# Side-chain replacements in a minibinder against a putative pre-16S rRNA nuclease

The target is a putative pre-16S rRNA nuclease from Pseudomonadota.

Target sequence: MATLLGFDYGSHKIGVAVGQTLTQSANPLTTLGNRRGKPDWERIGTLIEEWQPDALVVGHPFEMTDREANNAEPAKRFARQLHGRYHLPVHLIDERLTTRAAWLDLGAEAARDPTRVDAWAAKLILETWLRQ

Starting binder sequence: MKTVEEIRRMSPEEALRLYRRLMREAKRRGIDLSLIKLFGLAFVAGERKFPSEEILEEVVRAINEVLQ

Predicted complex (target, then binder):
């Protein structure tokens, strides 16, 4: 039984979710700032202390072209920073593995509450990892 | 001290305060954190649902162990 934090890394915002291997489910937690690629490490550290996760998950953009590969590098760098700072296992997951139904759910959630979009995306990313 | 019914009826604010207290106390006493984290996931971050009533009862027993 393991507890995980999942991250939806973006250039301006980072969505965060918490999940559990026992339930294979995740819940949105919060959205953090990311000022020109400078994540809010103080708040990330607070979340890690509060939840004591056993591992971390970071989603990355689809890689079909050099531009898509370049778009994935900031998320991969963020994953390396997480590992270096907190000494926890960090898993990367391709966001294309998230189902069409899950992406439709994200669109519906964005319509209901746009401020929760990034945290909801992190939930979907983490659930995709938990269910493989 | 706590019952399953009391836990199910806690407000999100009450659950968060209890979760923080439980995590601090369990860490200090060397009590396993797994069931306390499961409480937090369900009652602070989630929809207050568990895979089974047996698991919820285990969580409540773990909470009461920490509160003693």
């Amino acid at each position: 039984m393991a507890t995980l934090l999942g991250f939806d890394y973006g250039s301006h915002k980072i969505g965060v979710a918490v999940g559990q291997t026992l339930t294979q489910s995740a819940n949105p937690l919060t959205t953090l700032g990311n000022r020109r690629g400078k994540p809010d490490w103080e708040r990330i550290g607070t979340l890690i202390e509060e939840w004591q996760p056993d591992a971390l998950v970071v989603g990355h953009p689809f890689e079909m072209t050099d531009r898509e590969a370049n778009n994935a590098e900031p998320a991969k760098r963020f994953a390396r920073q997480l590992h270096g700072r907190y000494h926890l296992p960090v898993h990367l997951i391709d966001e294309r593995l998230t189902t069409r139904a899950a992406w439709l759910d994200l669109g519906a959630e964005a319509a209901r509450d746009p401020t929760r979009v990034d945290a909801w995306a992190a939930k979907l990313i983490l659930e995709t990892w938990l269910r493989q | 001290m706590k019952t399953v019914e009391e836990i199910r009826r806690m407000s999100p604010e009450e659950a968060l305060r209890l979760y923080r207290r439980l995590m601090r106390e369990a860490k200090r006493r060397g009590i396993d954190l797994s069931l306390i984290k499961l409480f937090g996931l369900a009652f602070v971050a989630g929809e207050r649902k568990f895979p089974s009533e047996e698991i919820l009862e285990e969580v409540v027993r773990a909470i009461n162990e920490v509160l003693q």

Nothing here is measured; every structure and every effect on binding is a prediction.

## The contacts around target Glu50 to Asp54

Trial 1 scores Y19R/R20K/K37T against the starting design, our initial reference, and its predicted binding is far worse. In the reference, Tyr19 on binder helix 2 lies against target Glu50 and Trp51 and hydrogen bonds to the Glu50 backbone, while binder Arg20 forms a salt bridge with that glutamate. Lys37, on binder helix 3, touches target Thr3 and Gln52, hydrogen bonds to the Gln52 backbone and pairs with target Asp54. The variant cannot be placed reliably on the target. Losing the aromatic ring or the long, charged lysine could each explain that, but their effects are not separated.

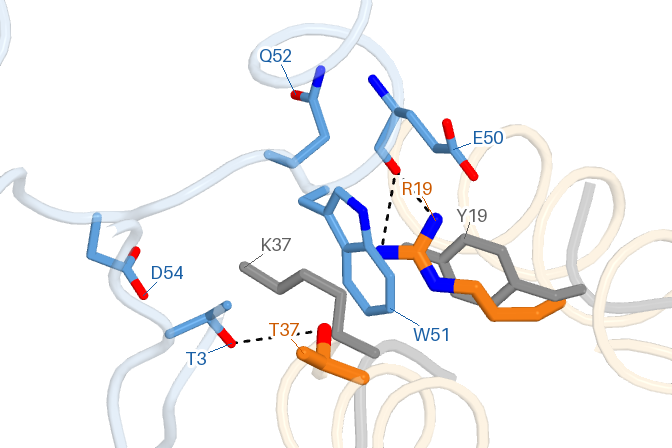
K37T and Y19R beside target Thr3, Glu50, Trp51, Gln52 and Asp54, with old side chains gray, new ones orange and target residues blue. These views use one predicted model apiece and draw its polar contacts as dashes; the text goes by what most predictions agree on, which may be fewer bonds.

In trial 2, Y19V/R20K/K37Y appears highly detrimental to modelled binding. Again there is no trustworthy complex to inspect. Valine is probably too short to cover the surface that Tyr19 covers, and tyrosine at binder position 37 has no positive charge to offer target Asp54. R20K keeps its charge and looks like the mildest replacement, though it is not tested alone.

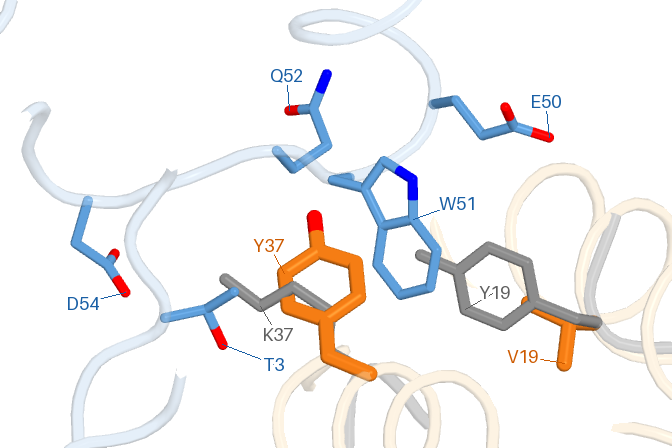
K37Y and Y19V overlaid on the reference pose, near target Thr3, Glu50, Trp51, Gln52 and Asp54.

Trial 3 is K37M/L38S/V44Y; relative to the reference, predicted binding deteriorates sharply. All of these sit on binder helix 3, where Leu38 grazes target Met1, Gln20 and Leu22, and Val44 rests on target Trp51. Methionine keeps much of lysine's length but cannot form its salt bridge, serine removes hydrophobic surface, and tyrosine may crowd the tryptophan. With no dependable pose for the variant, these remain inferences.

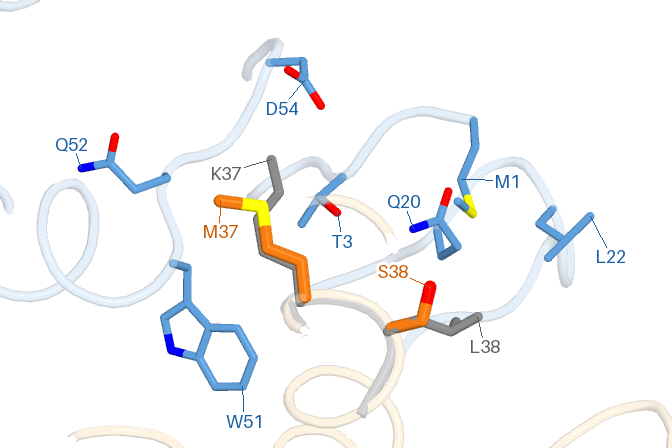
K37M and L38S overlaid on the reference pose, with target Met1, Thr3, Gln20, Leu22, Trp51, Gln52 and Asp54.

## The target strands and neighbouring Trp51

Trial 4 makes the single replacement L41Q, and predicted affinity rises. Leu41, on binder helix 3, lies across target strand residues Val18, Gly19 and Gln20. Glutamine keeps the contacts with Val18 and Gln20 and adds a hydrogen bond to target Asn27. Nearby, binder Ser34 settles against target Met1, and binder Leu38 against target Gln20. The likely lesson is that this partly polar patch rewards a side chain that reaches toward Asn27. The L41Q variant becomes the reference.

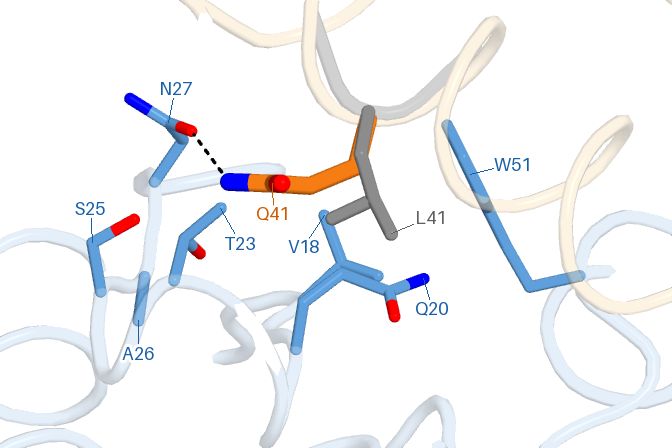
L41Q among target Val18, Gln20, Thr23, Ser25, Ala26, Asn27 and Trp51.

The computed outcome for trial 5, L16K/Y19N/G40E, is a large loss against the new reference. Beforehand, binder Leu16 only brushes target Glu50, and binder Gly40 only brushes target Trp51; afterwards, no convincing arrangement of the complex emerges. Asparagine can form hydrogen bonds but lacks tyrosine's reach and flat surface, and glutamate adds bulk and charge beside the tryptophan. Either might outweigh any attraction between the new Lys16 and target Glu50.

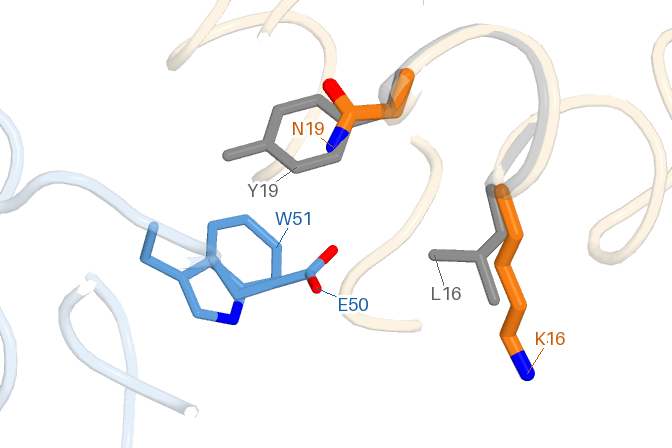
Y19N and L16K overlaid on the reference pose, beside target Glu50 and Trp51.

Trial 6 compares G40I alone with the reference, and its modelled binding is judged far worse. The glycine's faint contact with target Trp51 could look like a gap worth filling, yet with isoleucine the binder's placement becomes uncertain. A plausible reading is that having no side chain here lets helix 3 approach the target closely, and a branched one gets in the way.

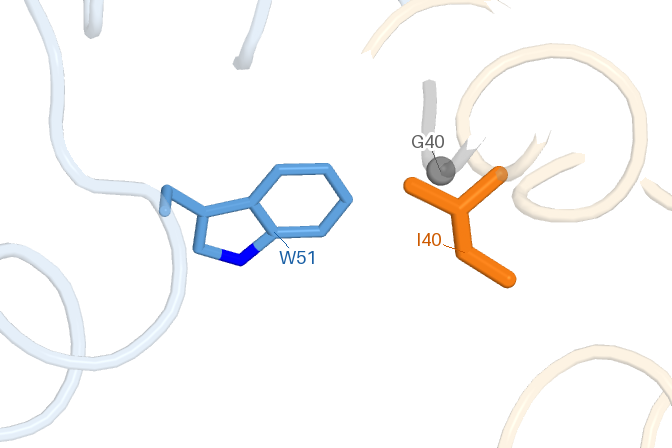
G40I next to target Trp51.

Y19L, in trial 7, appears strongly detrimental to predicted binding. In the reference, binder Tyr19 leans on target Trp51 and hydrogen bonds to the backbone of target Glu50, whereas the leucine variant has no reliable pose. This isolates position 19 and suggests that being hydrophobic is not enough there. It does not tell us whether the ring or the hydroxyl matters more, since leucine removes both.

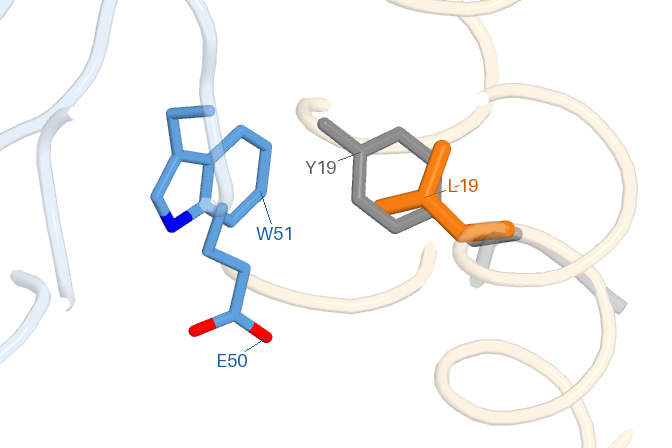
Y19L beside target Glu50 and Trp51.

Trial 8 brings Y19R/R20G/Q41M, and computed binding deteriorates greatly. These replacements remove the binder's tyrosine, the arginine that pairs with target Glu50, and the amide that bonds to target Asn27. Glycine may also destabilize helix 2. The resulting complex is too uncertain to read, so this says little about methionine at position 41 by itself.

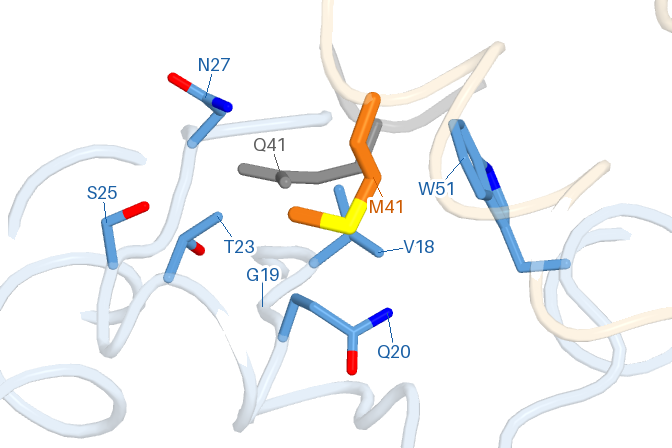
Q41M with target Val18, Gly19, Gln20, Thr23, Ser25, Asn27 and Trp51.

## Target Met1 and the stretch from Val18 to Asn27

For S34A/E47K, trial 9, predicted affinity falls steeply relative to the reference. On binder helix 3, Ala34 touches target Met1 just as serine does, and in the following loop Lys47 skims target Asn27 just as glutamate does. The contacts do not explain the drop. The charge reversal or the missing hydroxyl could matter within the binder, but that is conjecture.

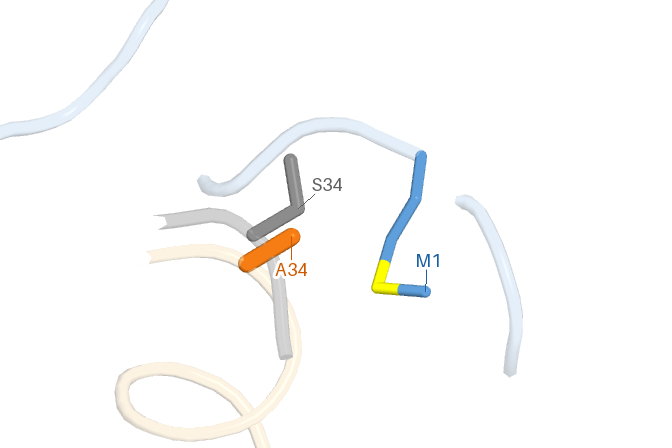
S34A beside target Met1.

In trial 10, the modelled binding outcome for Q41Y/E57R is a large gain. Binder Tyr41 keeps glutamine's contacts with target Val18 and Gln20 and also covers Gly19 and Ala26. It hydrogen bonds to target Ser25 and Asn27, and to the backbone at Ser25 and Ala26. Binder Leu38 picks up target Leu22, while binder Ser34 eases away from target Met1.

A broad ring plausibly suits this surface because the target's small glycine and alanine leave room for it close to the strands. Position 57, on binder helix 4, has no lasting target contact before or after, so tyrosine is the likelier cause, although the trial does not isolate it. Both replacements enter the reference.

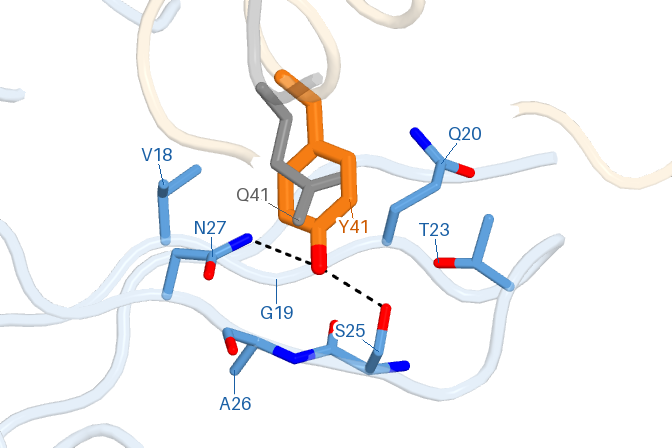
Q41Y against target Val18, Gly19, Gln20, Thr23, Ser25, Ala26 and Asn27.

Trial 11 scores K27Q/Y41F/L56A against that reference, and predicted binding is judged better. Binder Phe41 lacks the tyrosine hydroxyl, but it spreads over target Val18 to Gln20 and Ser25 to Asn27, and its own backbone hydrogen bonds to Asn27. On binder helix 2, Lys27 gives up a salt bridge with target Glu49, and the new Gln27 lies against target Gln52. Binder position 56 makes no consistent target contact as either residue, and binder Pro51 loses touch with target Leu22.

No single replacement can take the credit. Still, the result suggests that the ring at position 41 matters more than its hydroxyl, and that the Glu49 salt bridge is dispensable in this setting. All three replacements are carried forward.

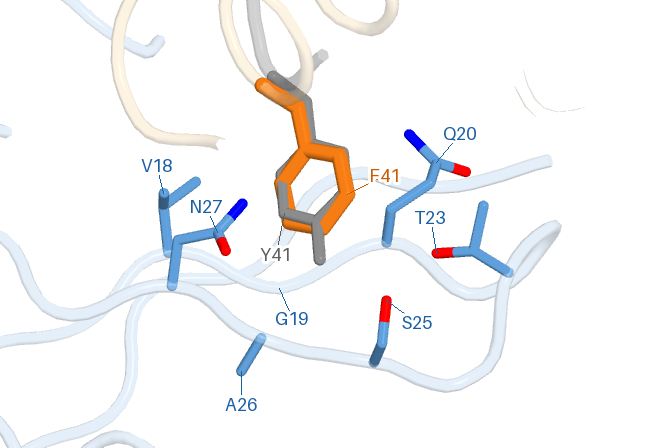
Y41F against target Val18, Gly19, Gln20, Thr23, Ser25, Ala26 and Asn27.

## Binder helices 3 and 4, from target Leu22 to Trp51

I55Q, in trial 12, appears inconsequential for predicted binding. Ile55 on binder helix 4 rests against Leu22 in a target loop, and glutamine does the same. Its methylene groups may supply enough nonpolar surface for this contact. The reference keeps isoleucine.

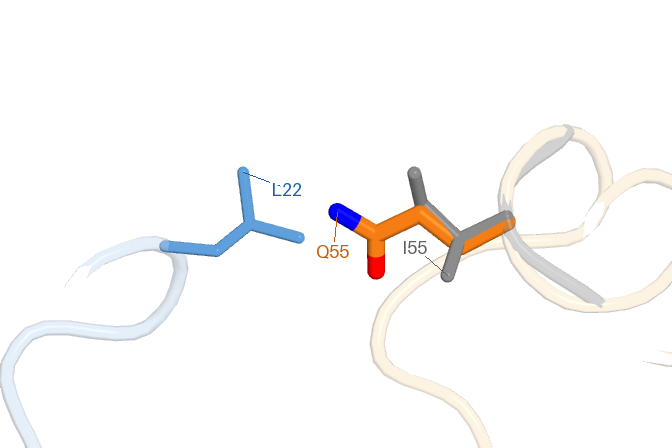
I55Q beside target Leu22.

Trial 13 is V44M; relative to the reference, modelled binding deteriorates. Methionine still meets target Trp51, but binder Phe41 loses its backbone hydrogen bond to target Asn27, and binder Pro51 comes off target Thr23. The longer side chain may nudge helix 3 out of position. A replacement can preserve its own contact and still cost contacts elsewhere.

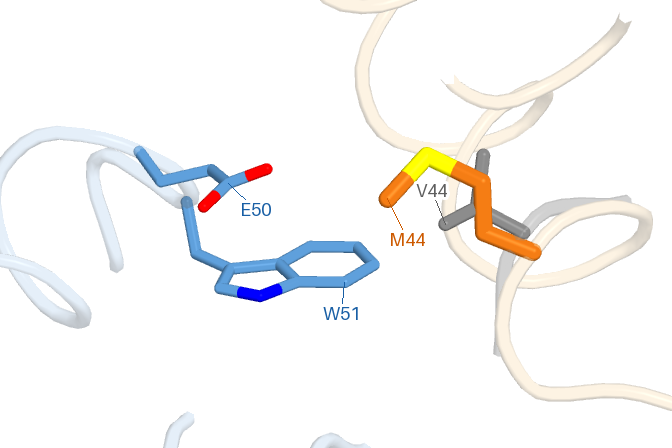
V44M beside target Glu50 and Trp51.

For trial 14, F39A/F41L, computed affinity falls a long way. Binder Leu41 reaches only target Val18, Gly19 and Gln20, giving up Ser25 to Asn27 and the backbone hydrogen bond. Helix 2 also loosens: binder Tyr19 and Arg20 lose their packing against target Glu50, and binder Gln27 leaves target Gln52. This fits leucine's weaker showing in the starting design. However, binder Phe39 may support the fold despite having no persistent target contact, so F39A could share the blame.

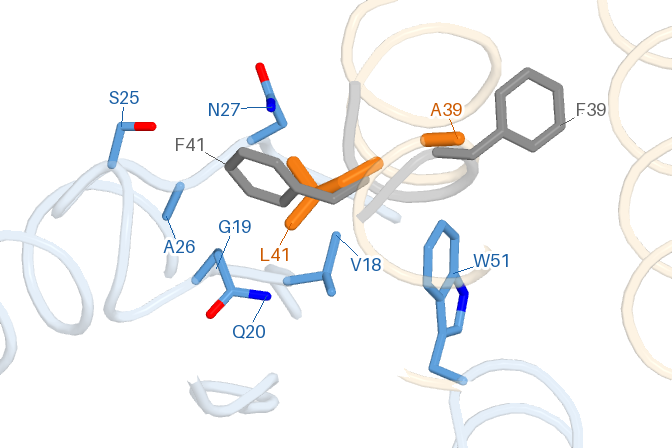
F41L and F39A with target Val18 to Gln20, Ser25 to Asn27, and Trp51.

The predicted outcome for L33Y/G40Q/P51E, trial 15, is a heavy loss against the reference. Binder Leu33 normally meets target Gln52 and binder Pro51 meets target Thr23, but neither replacement holds a contact. The new Gln40 does lie against target Trp51, yet binder Tyr19 loses that same tryptophan, and binder Arg20 loses its packing and salt bridge with target Glu50. A side chain at position 40 may displace more useful partners. That would fit the glutamate and isoleucine variants too, though only isoleucine is tested alone.

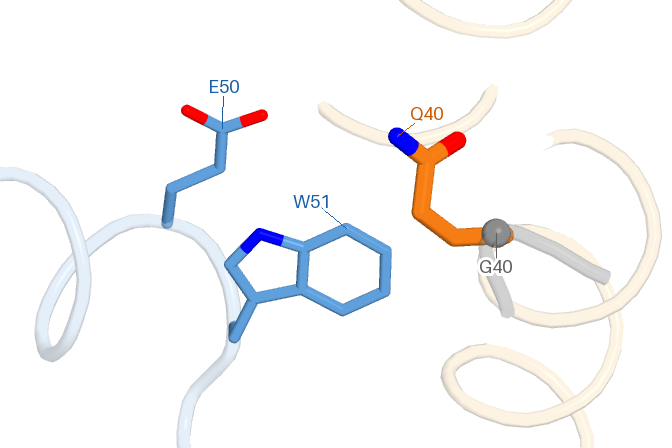
G40Q beside target Glu50 and Trp51.

## The target loops at Met1 and Thr23

Trial 16 sets S34D against the reference, and its predicted binding is judged about equivalent. Aspartate makes fuller contact with target Met1 than serine does, but places a negative charge near target Asp54, and the two effects may offset each other. Target Thr23 also exchanges binder Pro51 for binder Phe41 as a partner. Serine stays in the reference.

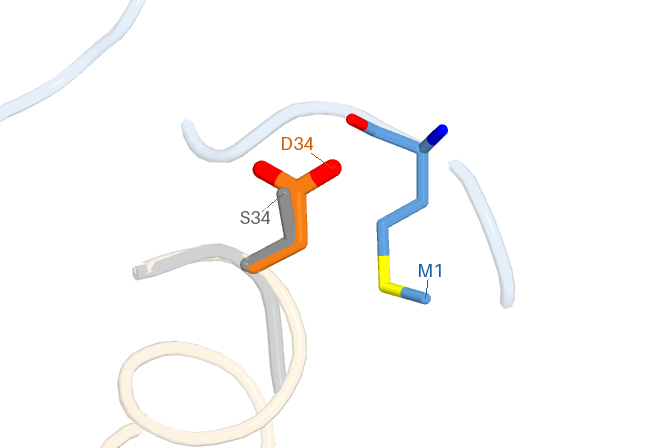
S34D beside target Met1.

In trial 17, A42L appears to make little difference to modelled binding. Ala42 on binder helix 3 has no regular contact with the target, and leucine only just reaches target Thr23. That threonine again gains contact with binder Phe41 and loses binder Pro51. There seems to be room for a larger residue here but little reward, and the replacement is not kept.

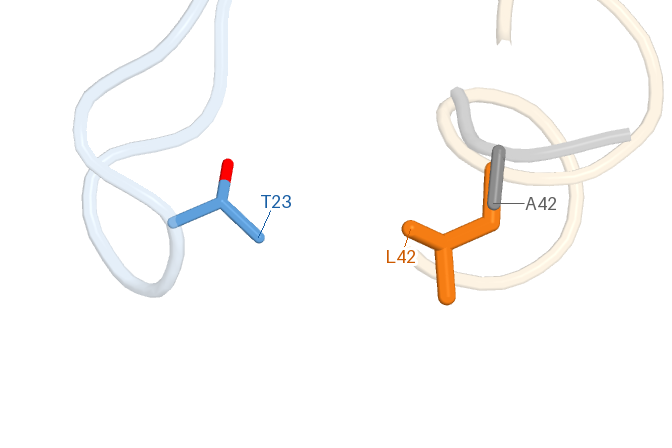
A42L near target Thr23.

## The interface as a whole

The best design overall comes from trial 11. It differs from the start by K27Q/L41F/L56A/E57R, is predicted to bind far better, and has a confidently modelled interface.

Final binder sequence: MKTVEEIRRMSPEEALRLYRRLMREAQRRGIDLSLIKLFGFAFVAGERKFPSEEIAREVVRAINEVLQ

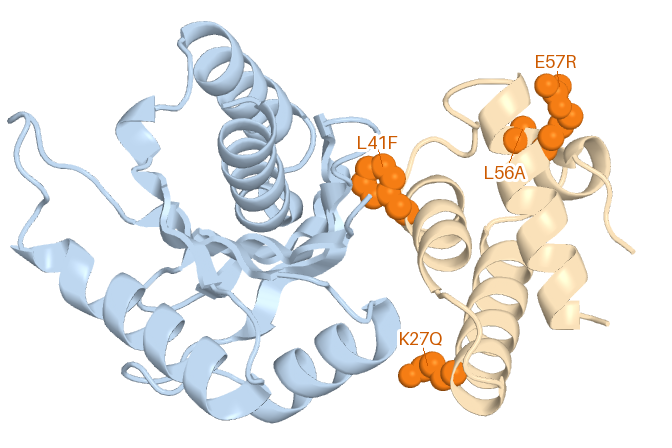
The whole final complex, with the target pale blue, the binder pale orange and the side chains that differ from the start as orange spheres.

The predictions favor an aromatic residue at binder position 41, spanning the target strands at Val18 to Gln20 and Ser25 to Asn27. Designs with phenylalanine or tyrosine lead, and glutamine outranks leucine. They also favor Tyr19 against target Glu50 and Trp51, with binder Gly40 leaving space beside the tryptophan and compact Val44 and Ala45 resting on it.

Around that core, the favored design keeps positive side chains at binder positions 20 and 37, paired with target Glu50 and Asp54, though the evidence for both comes from combined replacements. Binder Met23, Gln27 and Leu33 surround target Gln52, binder Leu35 and Leu38 cover target Met1, and binder Pro51 and Ile55 meet the target loop at Thr23 and Leu22. The individual replacements S34D, A42L and I55Q are tolerated without predicted benefit.

The predictions argue against replacing Tyr19 with a nonaromatic residue, adding bulk at position 40, or lengthening Val44. Near target Trp51, they favor a close fit of small binder side chains that leaves room for the tyrosine.